# Replacements in a minibinder against a Rap1a immunity protein domain-containing protein

The target is a Rap1a immunity protein domain-containing protein from Sphingomonadales.

Target sequence: MRAPLLALPFALLAASPAPAAQPGGSAFMFESGTSLLAKCRNKAPEYGLACTAYIVGVVDGIRKDLFIGRGRQVCWPDRMSADDARRTVVAYLERWPDQRRSPASVLVSVALNDRYPCQK

Starting binder sequence: SEEEEEEARIEQIREDLEEYLEELEENGASPESKEPFMRNYTRWAGYAAGLDEDVVEDLLEDVEEKFR

Folding the sequences together gives this model.
Amino acid sequence: MRAPLLALPFALLAASPAPAAQPGGSAFMFESGTSLLAKCRNKAPEYGLACTAYIVGVVDGIRKDLFIGRGRQVCWPDRMSADDARRTVVAYLERWPDQRRSPASVLVSVALNDRYPCQK
Amino acid sequence: SEEEEEEARIEQIREDLEEYLEELEENGASPESKEPFMRNYTRWAGYAAGLDEDVVEDLLEDVEEKFR
Repeated sequence: MRAPLLALPFALLAASPAPAAQPGGSAFMFESGTSLLAKCRNKAPEYGLACTAYIVGVVDGIRKDLFIGRGRQVCWPDRMSADDARRTVVAYLERWPDQRRSPASVLVSVALNDRYPCQK
Repeated sequence: SEEEEEEARIEQIREDLEEYLEELEENGASPESKEPFMRNYTRWAGYAAGLDEDVVEDLLEDVEEKFR
């Protein structure tokens, strides 16, 4: 006796949906604070380079966006060195371990604002 | 209008910040850790978006009240 294979014609409209993008700007990010800090702490030279390059890349990206926005500002020094930026970010990530799971690009901005706030 | 654009920037910052704060809470972040995150994110994002100081501080107060 063969049971007919009745494929369910609605294999249910619910194909596993790709996770909907959350409202609120949570795009995919390559680095977390955890993975960035691990690179910054690794003694192998390629990881020190990756740490610094990532941080400078975020800073440059933000400054590029400010050039195309009206009235936009950061209060970071105009000539902040890569080493100053790196030290600032690492110190912040070490001070606040429970923030490390946030995107690294967000934490770079938060850390630099903590060190260099626009004075109120 | 410029007023509508400013309100949209404020709402974008609020939505992004609330999402990050919810993730921090899900990951067990302490109130002591959340507070500097809220303050630094709101001020950085607000000024980066071109908001005036008064608007930034009102937004921060709203978010701090909600997330205590």

All structures and binding outcomes here are computed predictions, not experimental measurements.

## P36N, A45F, Y47R and E53D

In the starting binder, the first incumbent, Pro36 rests on target Trp96, Tyr47 meets target Gln73 and Cys118, and Glu53 touches target Lys120. Binder Ala45 has no steady contact. Against the incumbent, the candidate is predicted to bind more strongly, and all four replacements carry forward.

Asn36 keeps the contact with target Trp96 and hydrogen-bonds to target Tyr92 and Asp114. Phe45 reaches target Ser109, Arg47 lies against target Cys118 and the like-charged Arg72, and Asp53 makes no steady contact. The new hydrogen bonds may help, but no replacement is tested alone.

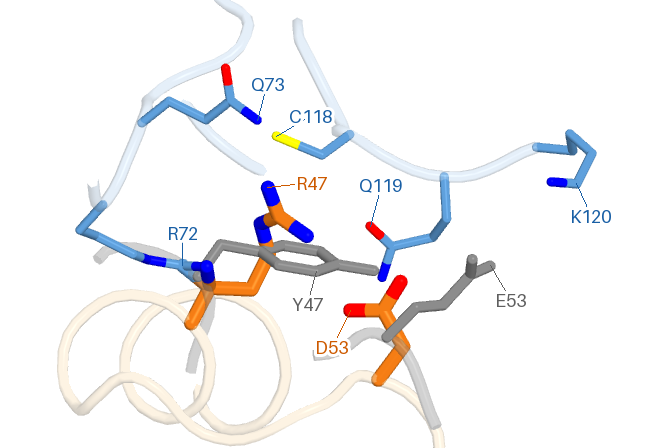
Y47R and E53D near target Arg72, Gln73, Cys118 and Lys120, with old side chains gray, new ones orange and target residues blue. Throughout, dashed lines are the polar contacts of just the one model drawn; the discussion ignores those that don't recur across predictions.

## L24A and Y41F

Binder Leu24 contacts target Gln99, and binder Tyr41 covers target Val106 and Val110. In the prediction, this pair seems to hurt binding greatly, so the incumbent stays.

Ala24 only grazes target Asp98, while Phe41 retains both valines. Binder Tyr20 and Phe37 lose target Val106 and Leu107, respectively. Shortening the leucine may loosen the surrounding packing, although the missing hydroxyl could also matter.

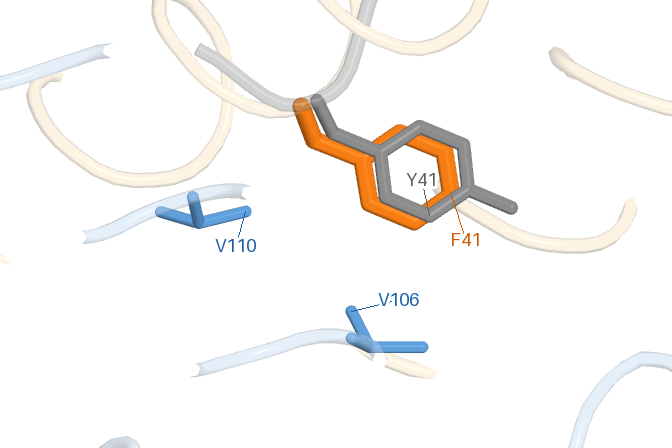
Y41F beside target Val106 and Val110.

## W44V

Binder Trp44, in the second helix, touches target Ile62, Val74, Trp76 and Asn113 and hydrogen-bonds to target Ser109. When W44V enters the incumbent, predicted binding improves, and the replacement is kept.

Val44 touches only target Ser109 and Asn113, so its contacts do not explain the gain. A smaller side chain may let the helix sit more comfortably.

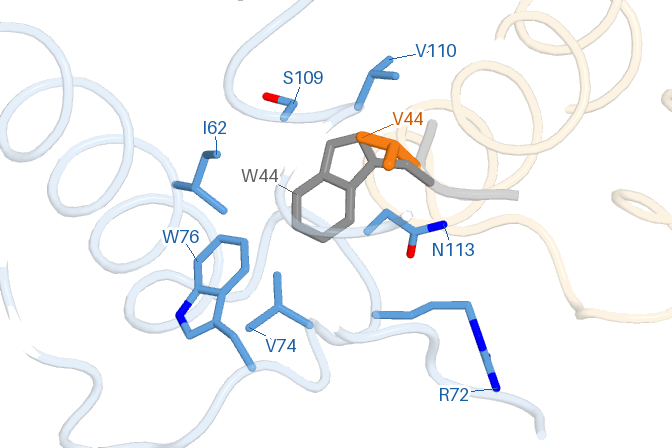
W44V among target Ile62, Val74, Trp76, Ser109 and Asn113.

## A48L and D52I

Binder Ala48, late in the second helix, grazes target Arg70 and Gly71, while Asp52 in the following loop forms a salt bridge with target Arg72. The pair seems to enhance predicted affinity, and this candidate becomes the incumbent.

Leu48 reaches target Ile62 and Leu66, and binder Tyr20, Phe37 and Phe45 gain packing. Ile52 gives up the salt bridge. Burial of nonpolar surface plausibly outweighs that loss.

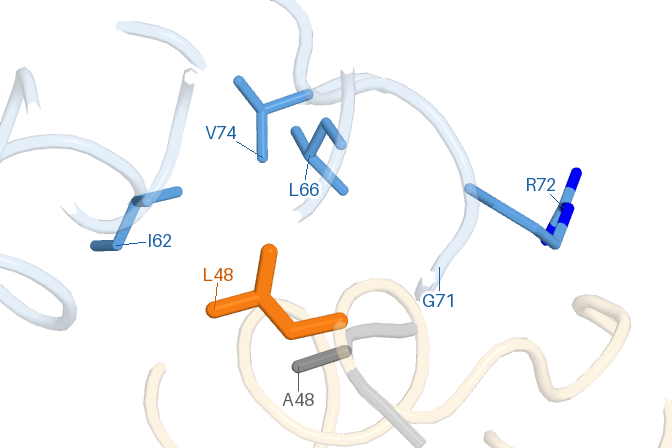
A48L near target Ile62, Leu66 and Val74.

## E23P, E32S, N36Q and F37R

Binder Glu23 brushes target Gln22, binder Glu32 and Asn36 contact target Trp96, and binder Phe37 sits among target Gln99, Val106, Leu107 and Val110. With the incumbent as baseline, these replacements sharply lower predicted affinity and are dropped.

No reliable bound arrangement emerges. Proline may disrupt the first helix, and arginine brings charge to a largely nonpolar patch, but their effects cannot be separated.

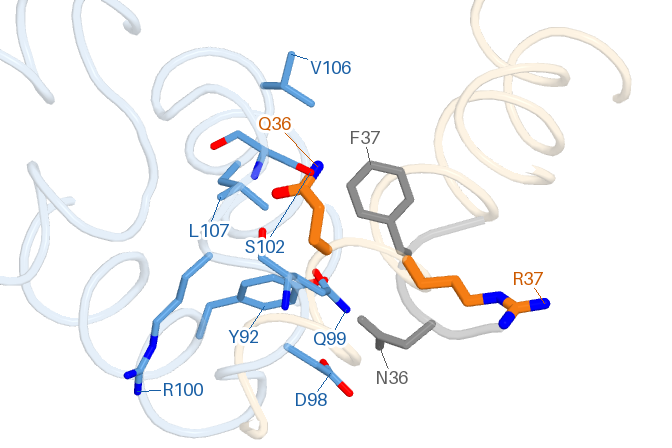
F37R and N36Q overlaid on the incumbent's pose, near target Tyr92, Gln99, Val106 and Leu107.

## L24F and E32Y

Binder Leu24 lies against target Gln99, and binder Glu32 against target Trp96. The candidate's computed affinity appears far lower than that of the incumbent, which remains.

The binder cannot be placed with confidence. Either aromatic ring might crowd this end of the interface.

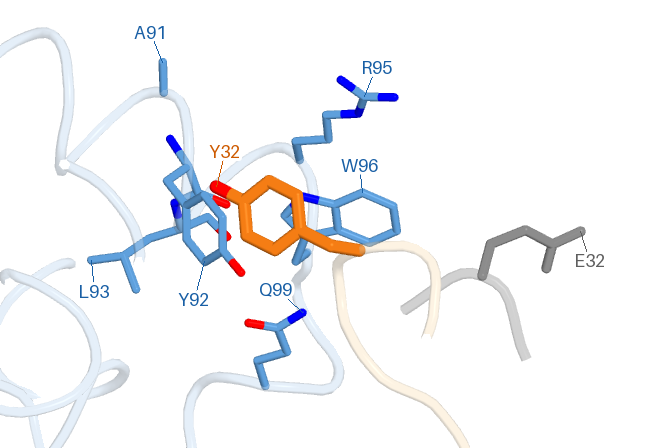
E32Y overlaid on the incumbent's pose, near target Tyr92, Arg95 and Trp96.

## G50D

Binder Gly50, in the loop after the second helix, lightly touches target Gly71 and Arg72. Against the incumbent, G50D gives far weaker predicted binding and is discarded.

The model finds no dependable pose, despite the nearby positive charge. The loop may need glycine's unusual backbone freedom, or lack room for a side chain.

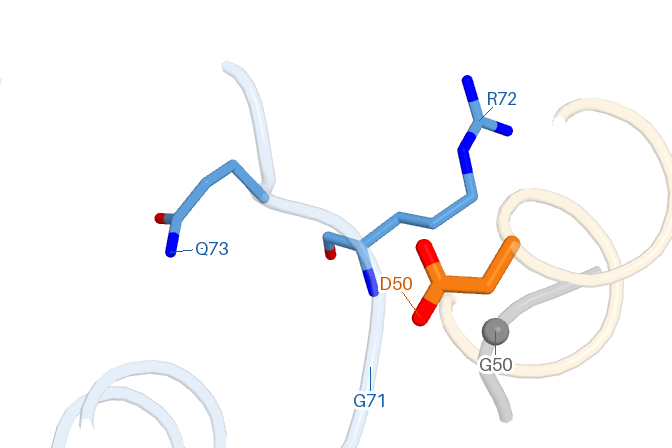
G50D overlaid on the incumbent's pose, beside target Gly71, Arg72 and Gln73.

## A29K

Binder Ala29, in the loop joining the first two helices, sits against target Asp98. In the model, A29K seems to hurt binding severely and is not retained.

Its placement is uncertain. Lysine could in principle pair with the aspartate, so the result suggests that limited space matters more here than charge.

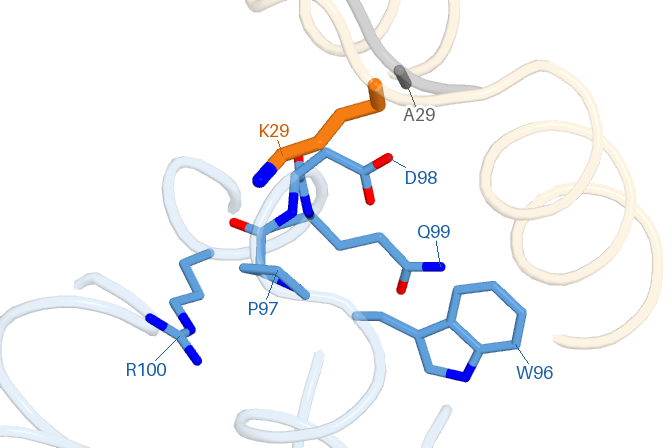
A29K overlaid on the incumbent's pose, near target Trp96, Asp98 and Gln99.

## E23K, L24H, N36V and F45Q

Binder Glu23 grazes target Gln22, Leu24 meets target Gln99, Asn36 hydrogen-bonds to target Tyr92 and Asp114, and Phe45 covers target Val106 and Ser109. When these replacements enter the incumbent, predicted binding is greatly weakened, and none is kept.

No credible complex results. Valine's side chain cannot supply the amide's hydrogen bonds, and two nonpolar contact residues turn polar; any of these changes could contribute.

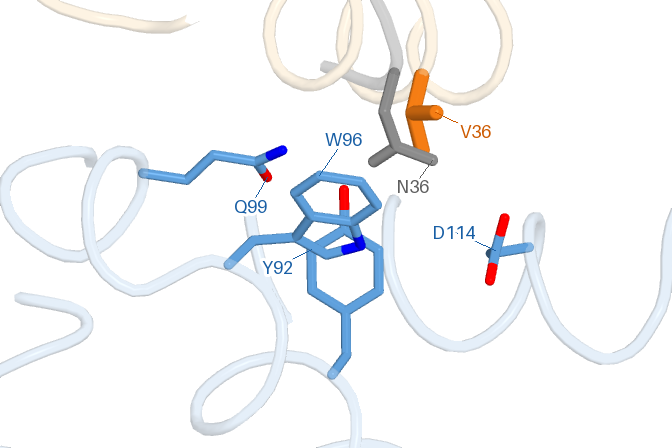
N36V near target Tyr92, Trp96 and Asp114.

## E32S, R43H, L48S and I52Q

Binder Glu32 rests on target Trp96 and Leu48 on target Ile62 and Leu66. Binder Arg43 and Ile52 skim target Asn113 and Arg72, respectively. The set seems to diminish predicted affinity, leaving the incumbent in place.

Both serines retain only marginal contact, while His43 and Gln52 stay peripheral. Lost packing at the serine positions is the likely cost.

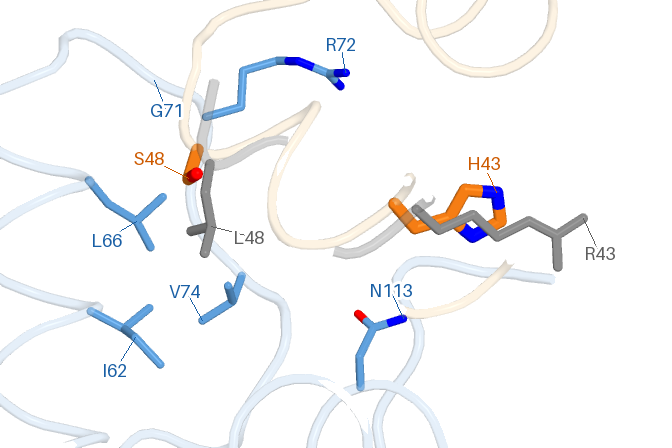
L48S and R43H near target Ile62, Leu66 and Asn113.

## F37W and N40S

Binder Phe37 occupies the patch around target Val106, Leu107 and Val110, and binder Asn40 hydrogen-bonds to target Asn113 and Asp114. Relative to the incumbent, the pair greatly lowers modelled affinity and is rejected.

The binder has no well-defined pose. Tryptophan may be too bulky for the patch, and serine too short to preserve the hydrogen bonds.

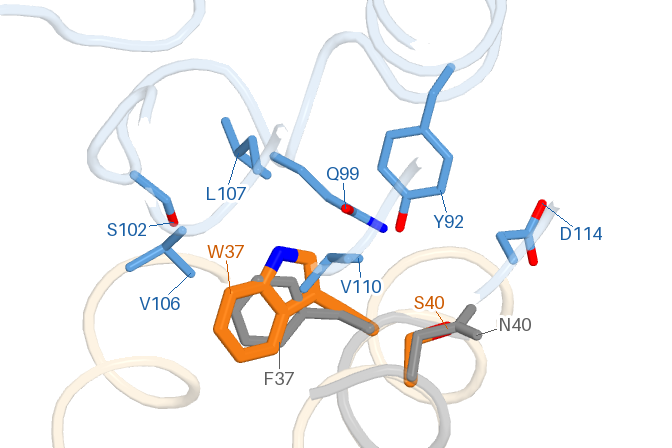
F37W and N40S overlaid on the incumbent's pose, near target Val106, Leu107, Val110 and Asp114.

## A29M and L48M

Binder Ala29 contacts target Asp98, and binder Leu48 contacts target Ile62 and Leu66. The candidate's predicted affinity appears far below the incumbent's, so it is set aside.

Met48 retains both partners. Met29 adds target Gln99, but binder Leu24 loses that residue, and binder Tyr20 trades packing on target Pro103 and Val106 for a hydrogen bond to target Ser102. As with A29K, bulk in the loop may be responsible, here perhaps displacing the first helix.

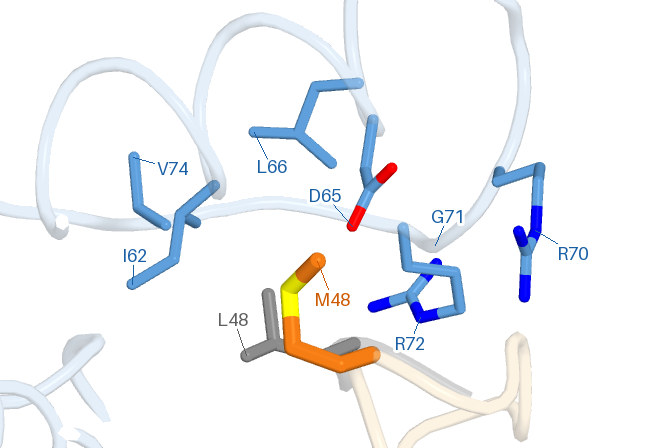
L48M near target Ile62, Leu66 and Val74.

## I10A, E19G, I52D and D53E

Binder Ile10 has no steady partner, Glu19 grazes target Gly25 and Ser26, and Ile52 grazes target Arg72. In this incumbent, Asp53 forms a salt bridge with target Arg72 and a hydrogen bond with target Gln119. Against the incumbent, predicted binding is about equivalent, and nothing carries forward.

Glu53 disengages, the other new residues make little or no contact, and binder Glu23 gains a salt bridge with target Arg101. The changes may be minor or offsetting. Tolerance of the restored Asp52 suggests that Leu48 supplies the earlier gain.

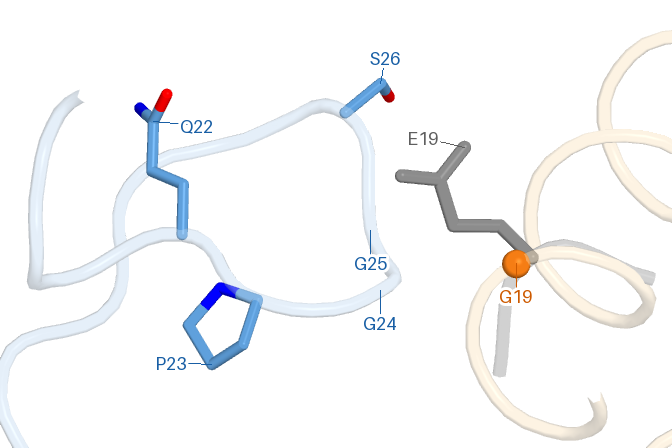
E19G beside target Gln22, Gly24, Gly25 and Ser26.

## E19F, A29Y, N36M and F45I

Binder Glu19 skims target Gly25 and Ser26, Ala29 touches target Asp98, Asn36 bonds to target Tyr92 and Asp114, and Phe45 meets target Val106 and Ser109. The combination seems to diminish predicted affinity drastically and is dropped.

Without a trustworthy pose, the cause is unclear. Crowding at binder position 29 and lost hydrogen bonds at 36 would both fit earlier candidates.

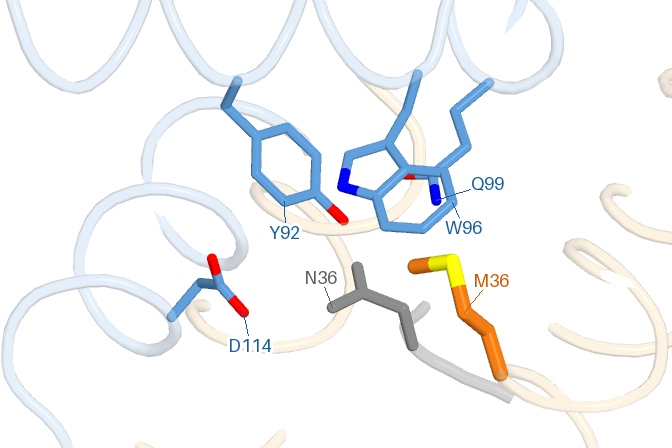
N36M overlaid on the incumbent's pose, near target Tyr92, Trp96 and Asp114.

## E19A, E23Q, L24I and L48M

Binder Glu19 and Glu23 brush the target between Gln22 and Ser26. Binder Leu24 meets target Gln99, and Leu48 meets target Ile62 and Leu66. When these replacements are introduced, predicted binding is essentially unchanged, and the incumbent stays.

Ala19 touches target Pro23, and Gln23 hydrogen-bonds to the backbone of target Arg101. Ile24 and Met48 keep the leucines' partners, with Met48 adding target Trp76. Similar nonpolar side chains appear acceptable, which points toward A29M as the earlier liability.

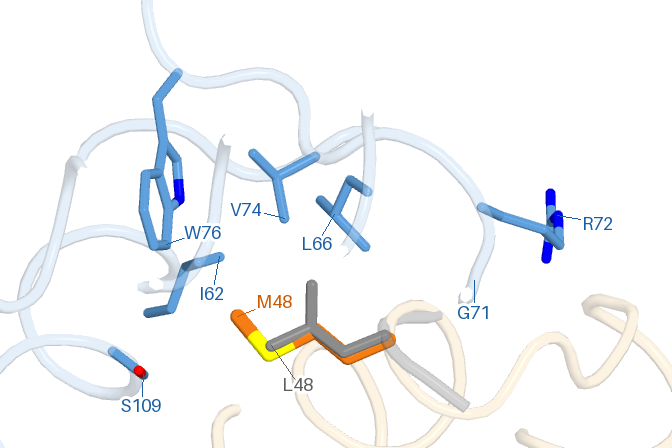
L48M near target Ile62, Leu66 and Trp76.

## V44W and D53E

Binder Val44 rests on target Ser109 and Asn113, and binder Asp53 engages target Arg72 and Gln119. The pair seems to reduce computed affinity steeply and is not adopted.

Trp44 regains its broad contacts, but binder Leu48 loses target Ile62, binder Phe37 loses target Val110, and Glu53 disengages. Since D53E is tolerated in another combination and W44V alone is favorable, the bulky indole is the likelier cause.

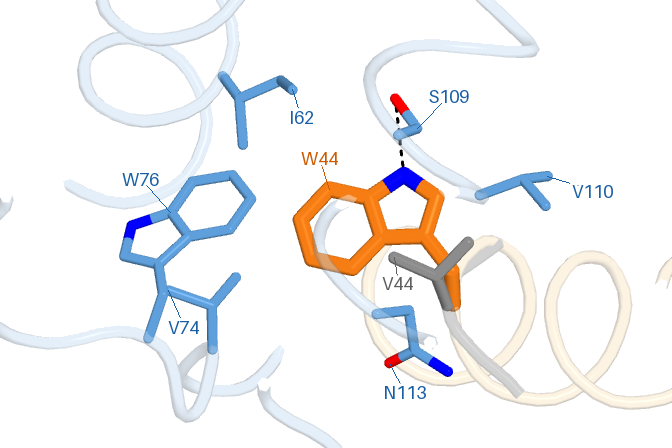
V44W among target Ile62, Val74, Trp76 and Ser109.

## E32R and N40Q

Binder Glu32 touches target Trp96, while binder Asn40 hydrogen-bonds to target Asn113 and to both side chain and backbone of target Asp114. From the incumbent's baseline, the pair lowers predicted affinity and is discarded.

Arg32 keeps its packing but approaches the like-charged target Arg95. Gln40 still bonds to target Asn113 but merely touches target Asp114. Repulsion, an overlong amide or both may be responsible.

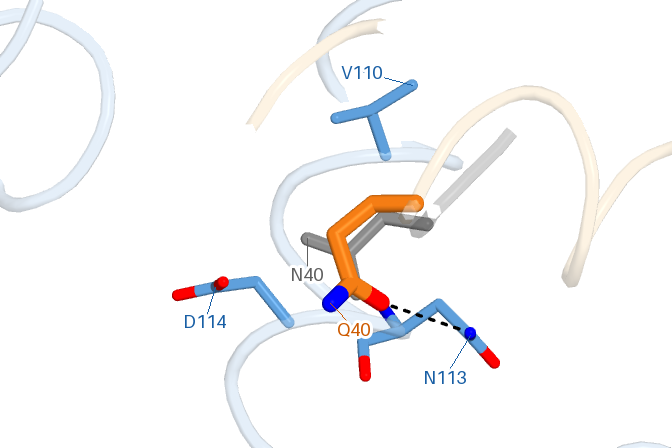
N40Q beside target Val110, Asn113 and Asp114.

## N36A, L48Y, L51E and D53S

Binder Asn36 bonds to target Tyr92 and Asp114, and binder Leu48 covers target Ile62 and Leu66. The binder's Leu51 backbone and Asp53 side chain both hold target Arg72. This candidate's expected affinity appears far lower than the incumbent's, and it is not kept.

The binder shifts. Ala36 retains only target Trp96, and Tyr48, Glu51 and Ser53 lack steady contacts. Losing several anchors together probably explains the result.

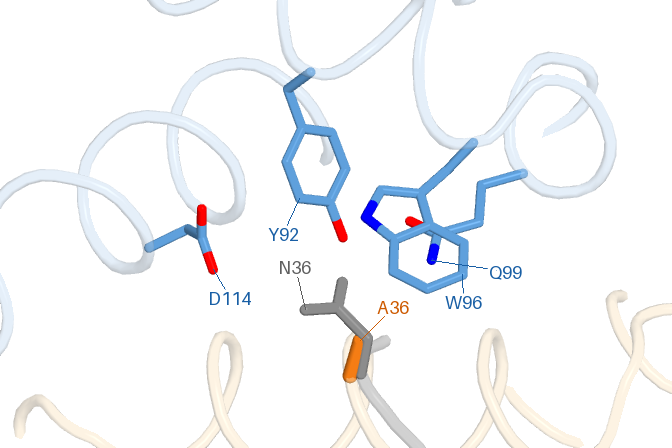
N36A near target Tyr92, Trp96 and Asp114.

## P36N, W44V, A45F, Y47R, A48L, D52I and E53D together

The best design carries these seven replacements. It has a confidently modelled interface and is predicted to bind far better than the start.

Final binder sequence: SEEEEEEARIEQIREDLEEYLEELEENGASPESKENFMRNYTRVFGRLAGLIDDVVEDLLEDVEEKFR

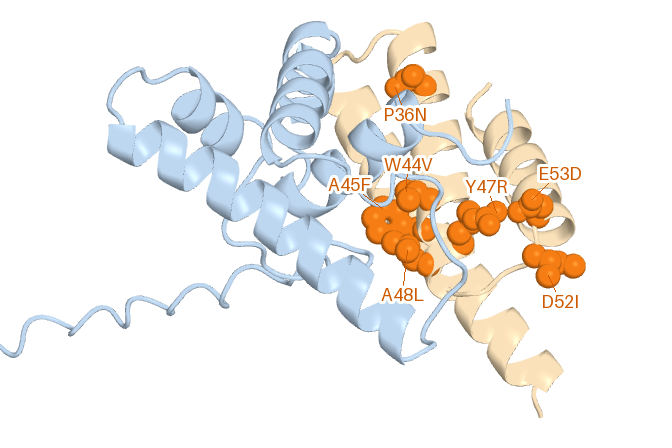
The final complex, with the target pale blue, the binder pale orange and side chains that differ from the start as orange spheres.

The predictions favor a binder whose second helix combines nonpolar packing with short amides. Phe37, Tyr41 and Phe45 cover the target surface from Val106 to Val110, while leucine, or perhaps methionine, at 48 reaches target Ile62 and Leu66. Asn36 and Asn40 together hydrogen-bond to target Tyr92, Asn113 and Asp114, and compact valine suits position 44 better than tryptophan. On the flanks, binder Tyr20 and Leu24 pack against target Pro103 and Gln99, respectively, and the backbone of binder Arg47 and Leu51 holds target Arg72.

The predictions also favor keeping the binder's loop residues Ala29 and Gly50 small. With less certainty, because these replacements come in groups, they disfavor charge or extra bulk at binder position 37, loss of asparagine at 36 or 40, alanine or rings at 24, and serine or tyrosine at 48.